Nanobody substitutions at a site on a Flavobacteriaceae carrier domain

A helical valine, offering both its side chain and its backbone to a binder, marked the site on a carrier domain-containing protein from Flavobacteriaceae. Hydrophobic and acidic residues surrounded it. The structures and binding effects described here were all inferred by computation, not measured.

Target sequence: MQTETDTKTKVKNYIIESTFDDVEKIKDDTLIFEEGILDSMGLLFLIEFLQEEFNLTTSDEELVVENFQSINNIIAFIESKM

Starting nanobody: DVQLVESGGGLVQPGGSLRLSCAASGKISAILTMGWFRQAPGKEREFIGAIMLVFGNTYYAVSEKGRFTISRDNSKNTLYLQMNSLRPEDTAVYYCAASRGQLGYDDESNYNYWGQGTLVTVSS

Predicted starting complex, target first:
């Protein structure tokens, strides 16, 4: 079963496509907000992606950078809500 | 690693207006909330208003409703507080603050970064 791998692939592809000109420096543990790859507008679009792709909603309580600051964190967040 | 610098404070007559600025620099992409607080001599710091950067909503303390307006300029690196109809009770040091989250925007303990403040004195 490739469900976990499928999730990671979808998330990684989304982040890479969101930041097209910096593709090679994005690792699974890259701190995407600290590195300036995404900002608050980028987080808005990420939340919309999570709703569309995974049918997930994000509460105000969950809107902290630490939940979304790397591909690994985003995957863990998704998995915690499944 | 975020720096916030307030400016625009000074002496103003009762009934006057001032616009405060907060210039943000550093790793500002990790900021989700920016707010204004003030502290009068001998008083606790109090919330004035905040902007949520993810959805763009603004919120104000009930006591300041209608007199104060938060805005941002086109560069998005500067936050403003427009203060109208100033009273002697508005005399305080005004602080700009920033948070990596959205919850508790009116609670100073949720703000990660603080400016040094700018003094506003309202006196005849």
């Amino acid at each position: 079963m490739q469900t976990e791998t499928d999730t990671k692939t979808k998330v990684k592809n989304y982040i890479i496509e969101s930041t097209f000109d910096d593709v090679e420096k994005i690792k699974d543990d890259t701190l995407i907000f600290e590195e300036g790859i995404l900002d608050s507008m980028g987080l808005l679009f990420l939340i919309e992606f999570l709703q569309e792709e995974f049918n997930l909603t994000t509460s105000d309580e969950e809107l902290v950078v630490e939940n979304f600051q790397s591909i690994n964190n985003i995957i863990a967040f998704i998995e915690s809500k499944m | 690693d975020v720096q916030l610098v307030e400016s625009g404070g000074g002496l103003v007559q009762p009934g006057g207006s001032l616009r405060l600025s907060c210039a943000a620099s550093g790793k500002i992409s990790a900021i989700l909330t920016m707010g204004w607080f003030r502290q009068a001599p001998g008083k606790e710091r109090e919330f004035i208003g905040a902007i949520m950067l993810v959805f763009g909503n603004t919120y104000y303390a009930v006591s300041e409703k209608g007199r104060f307006t938060i805005s941002r300029d086109n560069s998005k690196n500067t936050l403003y507080l427009q203060m109208n109809s100033l009273r002697p009770e508005d005399t305080a040091v005004y602080y700009c603050a920033a948070s990596r989250g959205q919850l508790g925007y009116d609670d100073e303990s949720n703000y990660n970064y603080w400016g040094q403040g700018t003094l506003v004195t309202v006196s005849s």

The nanobody's CDR1 and CDR3 loops met at this valine, target Val65, while CDR2 lay against target Ser40 and nearby leucines. Each step compared one nanobody substitution with the parent, the best design up to that point.

Step 1 put asparagine in place of Arg100, which formed salt bridges with target Glu34 and Glu66 and held Val65 through packing and a backbone hydrogen bond. Against the parent, predicted binding was worse. The variant could not be placed reliably, but a short, neutral amide probably could not replace a positive charge reaching both glutamates.

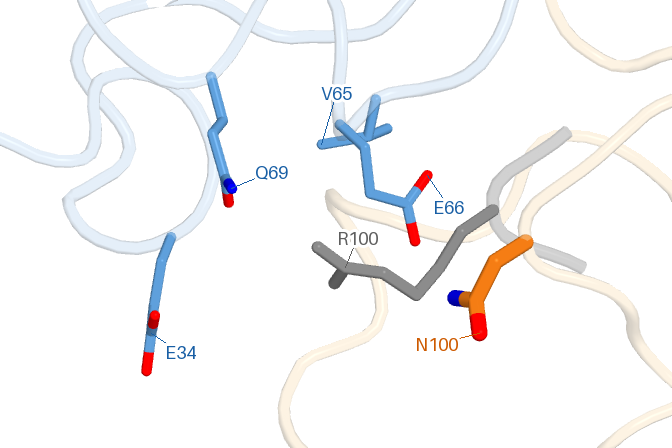
Asparagine (orange) in place of Arg100 (gray), with target Glu34, Val65, Glu66 and Gln69 (blue). The close-ups each come from a single predicted structure, whose polar contacts are dashed; only those that persist from model to model count as bonds in the text.

Step 2 put threonine in place of Ala30, a CDR1 residue resting on target Val65. Upon this substitution, the complex was predicted to form far more readily, and the variant became the parent. Thr30 packed against target Phe33 and Glu34, suggesting that its branched side chain fitted this edge of the site more fully.

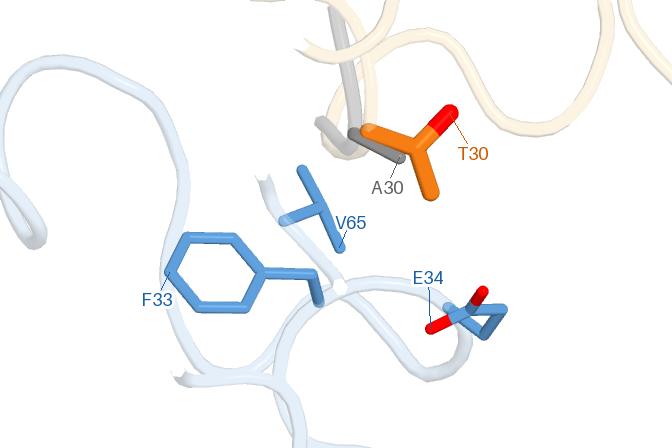
Threonine in place of Ala30, with target Phe33, Glu34 and Val65.

Step 3 tested serine in place of Thr30, which touched target Phe33 and Glu34. This left the nanobody a far weaker predicted binder, with no dependable bound structure. Serine retains the hydroxyl but lacks the methyl group, so the branch probably mattered.

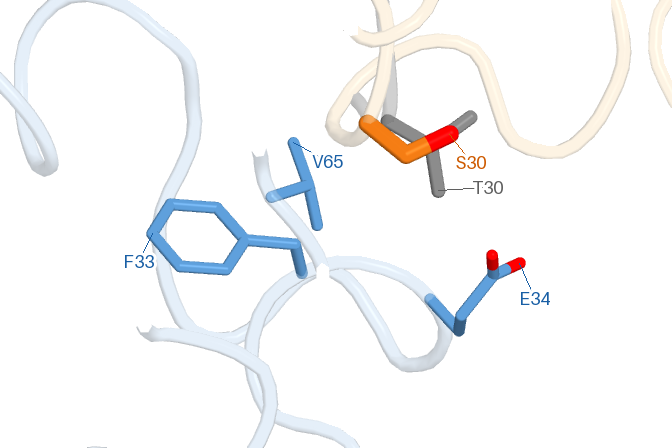
Serine in place of Thr30, with target Phe33, Glu34 and Val65.

Step 4 put alanine in place of Leu103, which lay against target Glu61 from CDR3. Computed binding improved, and the substitution was carried forward. Alanine kept that contact, and nanobody Gln102 gained a hydrogen bond to target Asp60. The smaller side chain may have let the loop settle against this acidic patch.

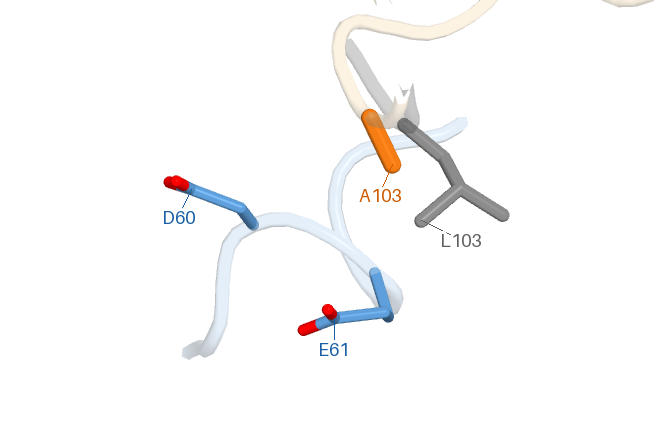
Alanine in place of Leu103, with target Asp60 and Glu61.

Step 5 tested aspartate in place of Asn112, a CDR3 residue without lasting target contact. The substitution was neutral for predicted binding, and the parent was retained. Nanobody Leu53 regained a backbone hydrogen bond to target Ser40 seen in the starting design, but the aspartate stayed clear of the target, probably too far away for its charge to matter.

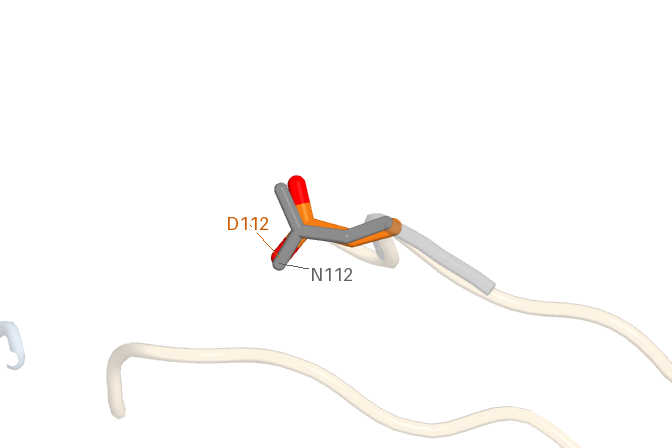
Aspartate in place of Asn112, with no target residue close enough to draw.

Step 6 put tyrosine in place of Lys27, which leaned on target Glu34 from CDR1. Its effect was to reduce modelled binding. Tyrosine still touched the glutamate, but nanobody Ser29 lost its hydrogen bond to the backbone of target Phe33. That loss, or the removal of a positive charge beside an acid, may have outweighed new contacts between CDR2 and target Ser40.

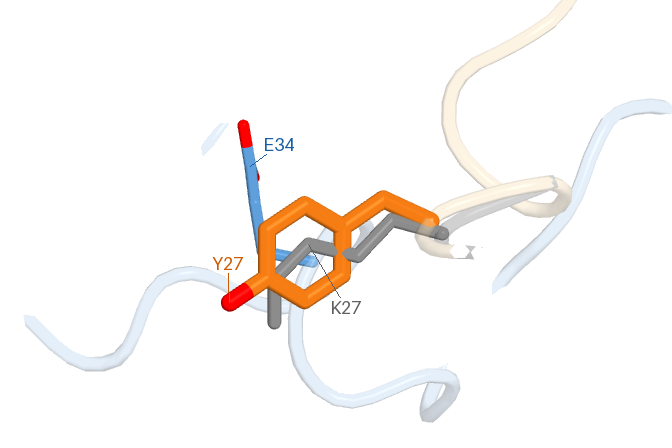
Tyrosine in place of Lys27, with target Glu34.

Step 7 introduced tryptophan in place of Thr30, the neighbor of target Phe33 and Glu34. Relative to the parent, predicted binding was far worse. No trustworthy arrangement emerged, and the indole ring was probably too bulky for a space that suited threonine.

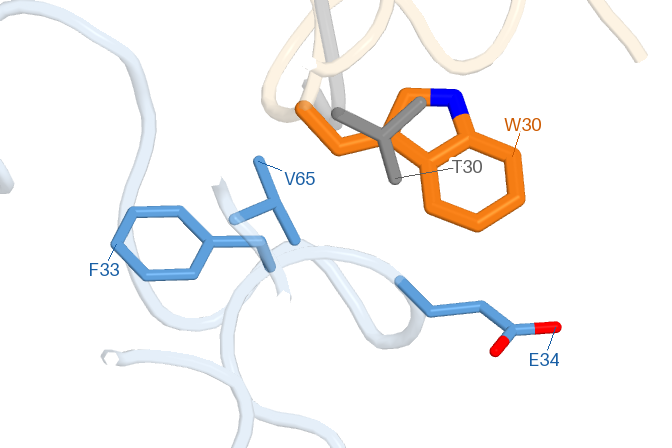
Tryptophan in place of Thr30, with target Phe33, Glu34 and Val65.

Step 8 put serine in place of Leu53, a CDR2 residue that only grazed target Ser40 in this parent. With this change, the complex was expected to form far less readily. Serine made similarly faint contact, while nanobody Ser29 lost its hydrogen bond to target Phe33. Direct contacts explained little, so leucine may have helped shape the binding loops.

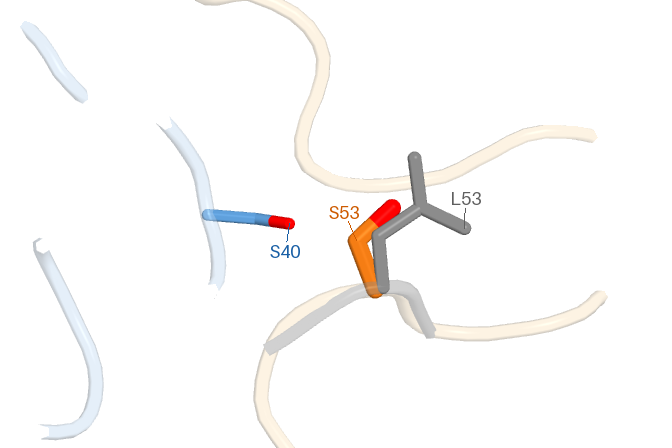
Serine in place of Leu53, with target Ser40.

Step 9 tested serine in place of Met52, a CDR2 residue with no persistent target contact. This made the nanobody a stronger predicted binder, and it became the parent. Ser52 also stayed off the target. However, nanobody Leu53 recovered its backbone hydrogen bond to target Ser40, and nanobody Ala103 reached target Asp60 as the neighboring Gln102 lost its hydrogen bond to that residue. The benefit was probably indirect, through repositioning of the loops.

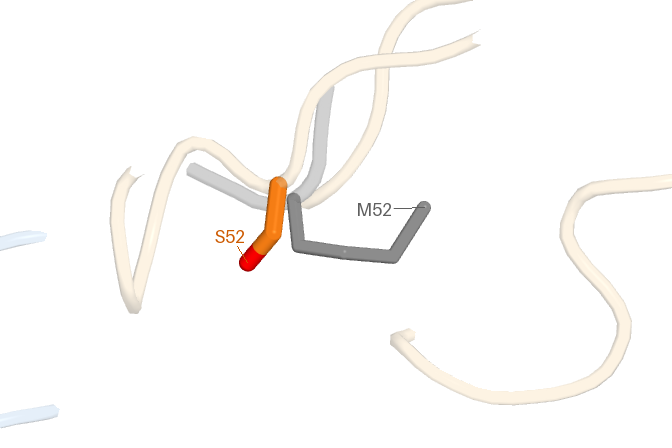
Serine in place of Met52, with no target residue close enough to draw.

Step 10 put leucine in place of Ala103, which now touched target Asp60 and Glu61. On balance, computed binding deteriorated. Leucine contacted only Glu61, and nanobody Gln102 also came away from target Asp60. As in step 4, a large hydrophobic group appeared ill suited to this acidic patch.

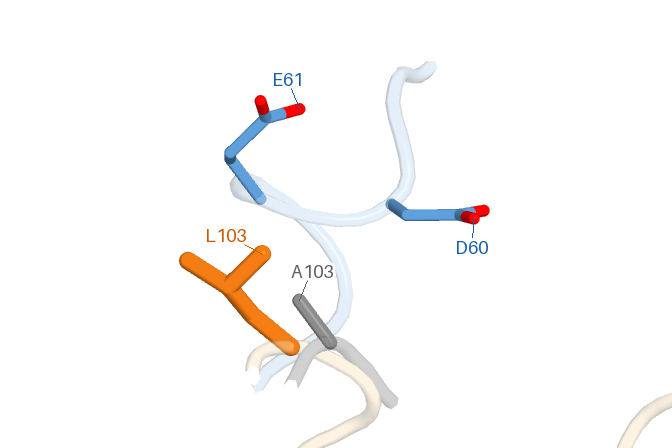
Leucine in place of Ala103, with target Asp60 and Glu61.

Step 11 introduced proline in place of Leu53, whose backbone was hydrogen bonded to target Ser40. The substitution counted as a large loss for predicted binding. The bound geometry was uncertain, but proline lacks an amide hydrogen and restricts the backbone, so it may have broken that bond or distorted CDR2.

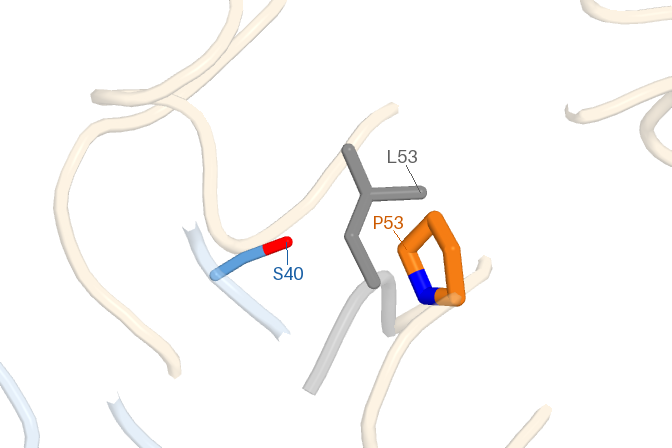
Proline in place of Leu53, with target Ser40.

Step 12 put leucine in place of Gln102, which lay against target Asp60 and Leu63 and shared a backbone hydrogen bond with the latter. This left modelled binding essentially as it was, and the parent was kept. Leucine preserved both interactions with target Leu63, which probably mattered more than the lost Asp60 contact. Elsewhere, nanobody Val54 met target Ser40, and nanobody Lys27 left target Glu34.

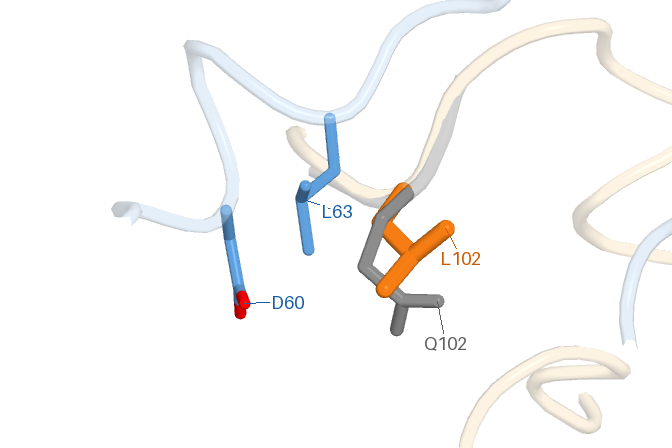
Leucine in place of Gln102, with target Asp60 and Leu63.

Step 13 tested alanine in place of Thr30, still seated against target Phe33 and Glu34. Compared with the parent, predicted binding was worse. Alanine touched target Phe33 and Val65 but missed Glu34. Together with the serine and tryptophan variants, this suggested a preference for a compact, branched side chain.

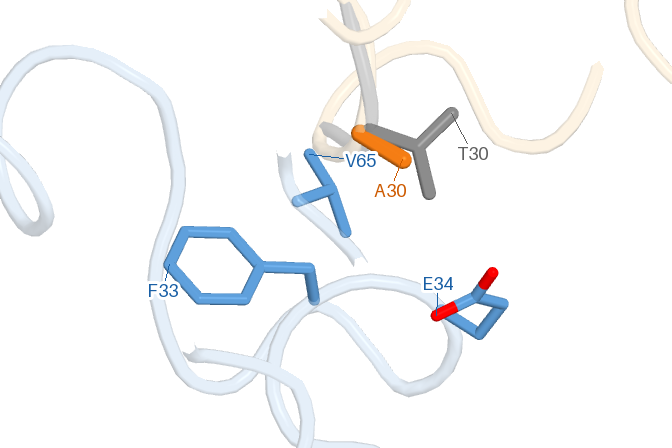
Alanine in place of Thr30, with target Phe33, Glu34 and Val65.

Step 14 put leucine in place of Phe55, whose ring extended from CDR2 onto target Leu44 and Leu63. After this substitution, the complex was predicted to form much less readily. Leucine only brushed Leu44 and lost Leu63, and a new contact between nanobody Val54 and target Ser40 did not compensate. Spanning this hydrophobic patch apparently required the ring's reach and broad face.

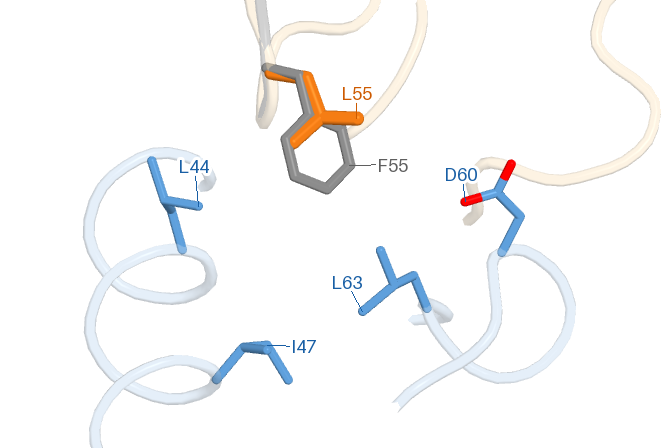
Leucine in place of Phe55, with target Leu44, Ile47, Asp60 and Leu63.

Step 15 introduced serine in place of Ala103, which rested on target Asp60 and Glu61. The result was a weaker predicted binder. Serine kept both contacts, while nanobody Gln102 left target Asp60 and nanobody Val54 met target Ser40. Similar shifts were tolerated in step 12, so the contacts did not explain the decline, although partly burying a hydroxyl may have carried a cost.

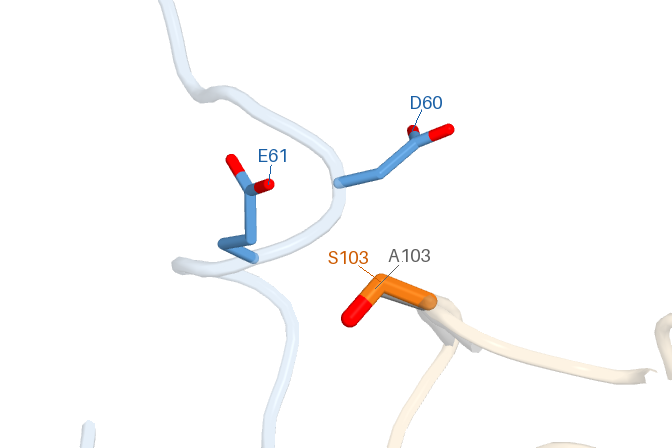
Serine in place of Ala103, with target Asp60 and Glu61.

Step 16 put tyrosine in place of Gly101, which skimmed target Leu63 and Val64. Computed binding deteriorated sharply. Tyrosine did pack against Val64, so lost contacts were not an evident cause. Glycine's small size and flexibility may have let its CDR3 neighbors bond to the target backbone without strain.

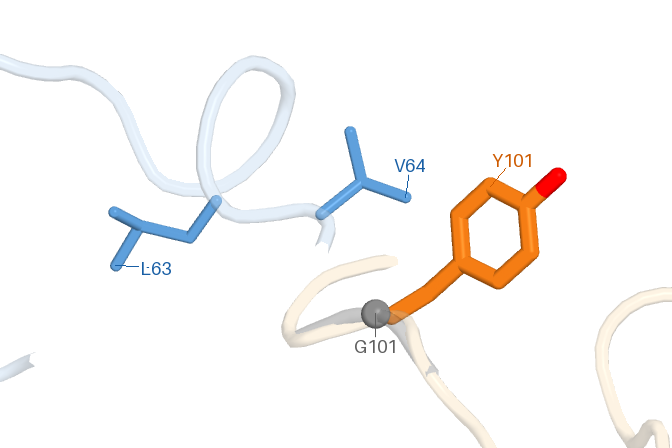
Tyrosine in place of Gly101, with target Leu63 and Val64.

The highest ranked variant was the parent from step 9, which was predicted to bind far better than the starting nanobody. It carried threonine in place of Ala30, serine in place of Met52 and alanine in place of Leu103.

Final nanobody: DVQLVESGGGLVQPGGSLRLSCAASGKISTILTMGWFRQAPGKEREFIGAISLVFGNTYYAVSEKGRFTISRDNSKNTLYLQMNSLRPEDTAVYYCAASRGQAGYDDESNYNYWGQGTLVTVSS

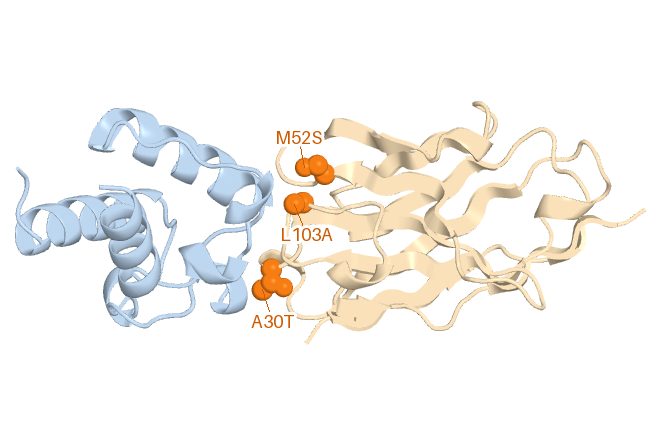
The final complex, with the target pale blue, the nanobody pale orange and the side chains that differ from the start as orange spheres.

Overall, the predictions favored a binder that covered the target's hydrophobic residues and brought positive charge to its Glu34 and Glu66. Nanobody Arg100 bridged both glutamates, and lysine was preferred to tyrosine at position 27, beside target Glu34. The aromatic Phe55 spanned target Leu44 and Leu63, while the small, branched Thr30 fitted against target Phe33 and Glu34. Backbone hydrogen bonds from nanobody positions 100 and 102 tied CDR3 to target Val65 and Leu63, with either glutamine or leucine serving at 102. Nanobody Ser29, Leu32 and Val54 also lined the interface but were not varied.

Around these contacts, the predictions favored serine at nanobody position 52, leucine at 53, glycine at 101 and alanine at 103. They disfavored removing the positive charges, shrinking Phe55, replacing Thr30 with a smaller or much larger residue, placing serine or proline at 53, and adding bulk at 101 or either bulk or a hydroxyl at 103.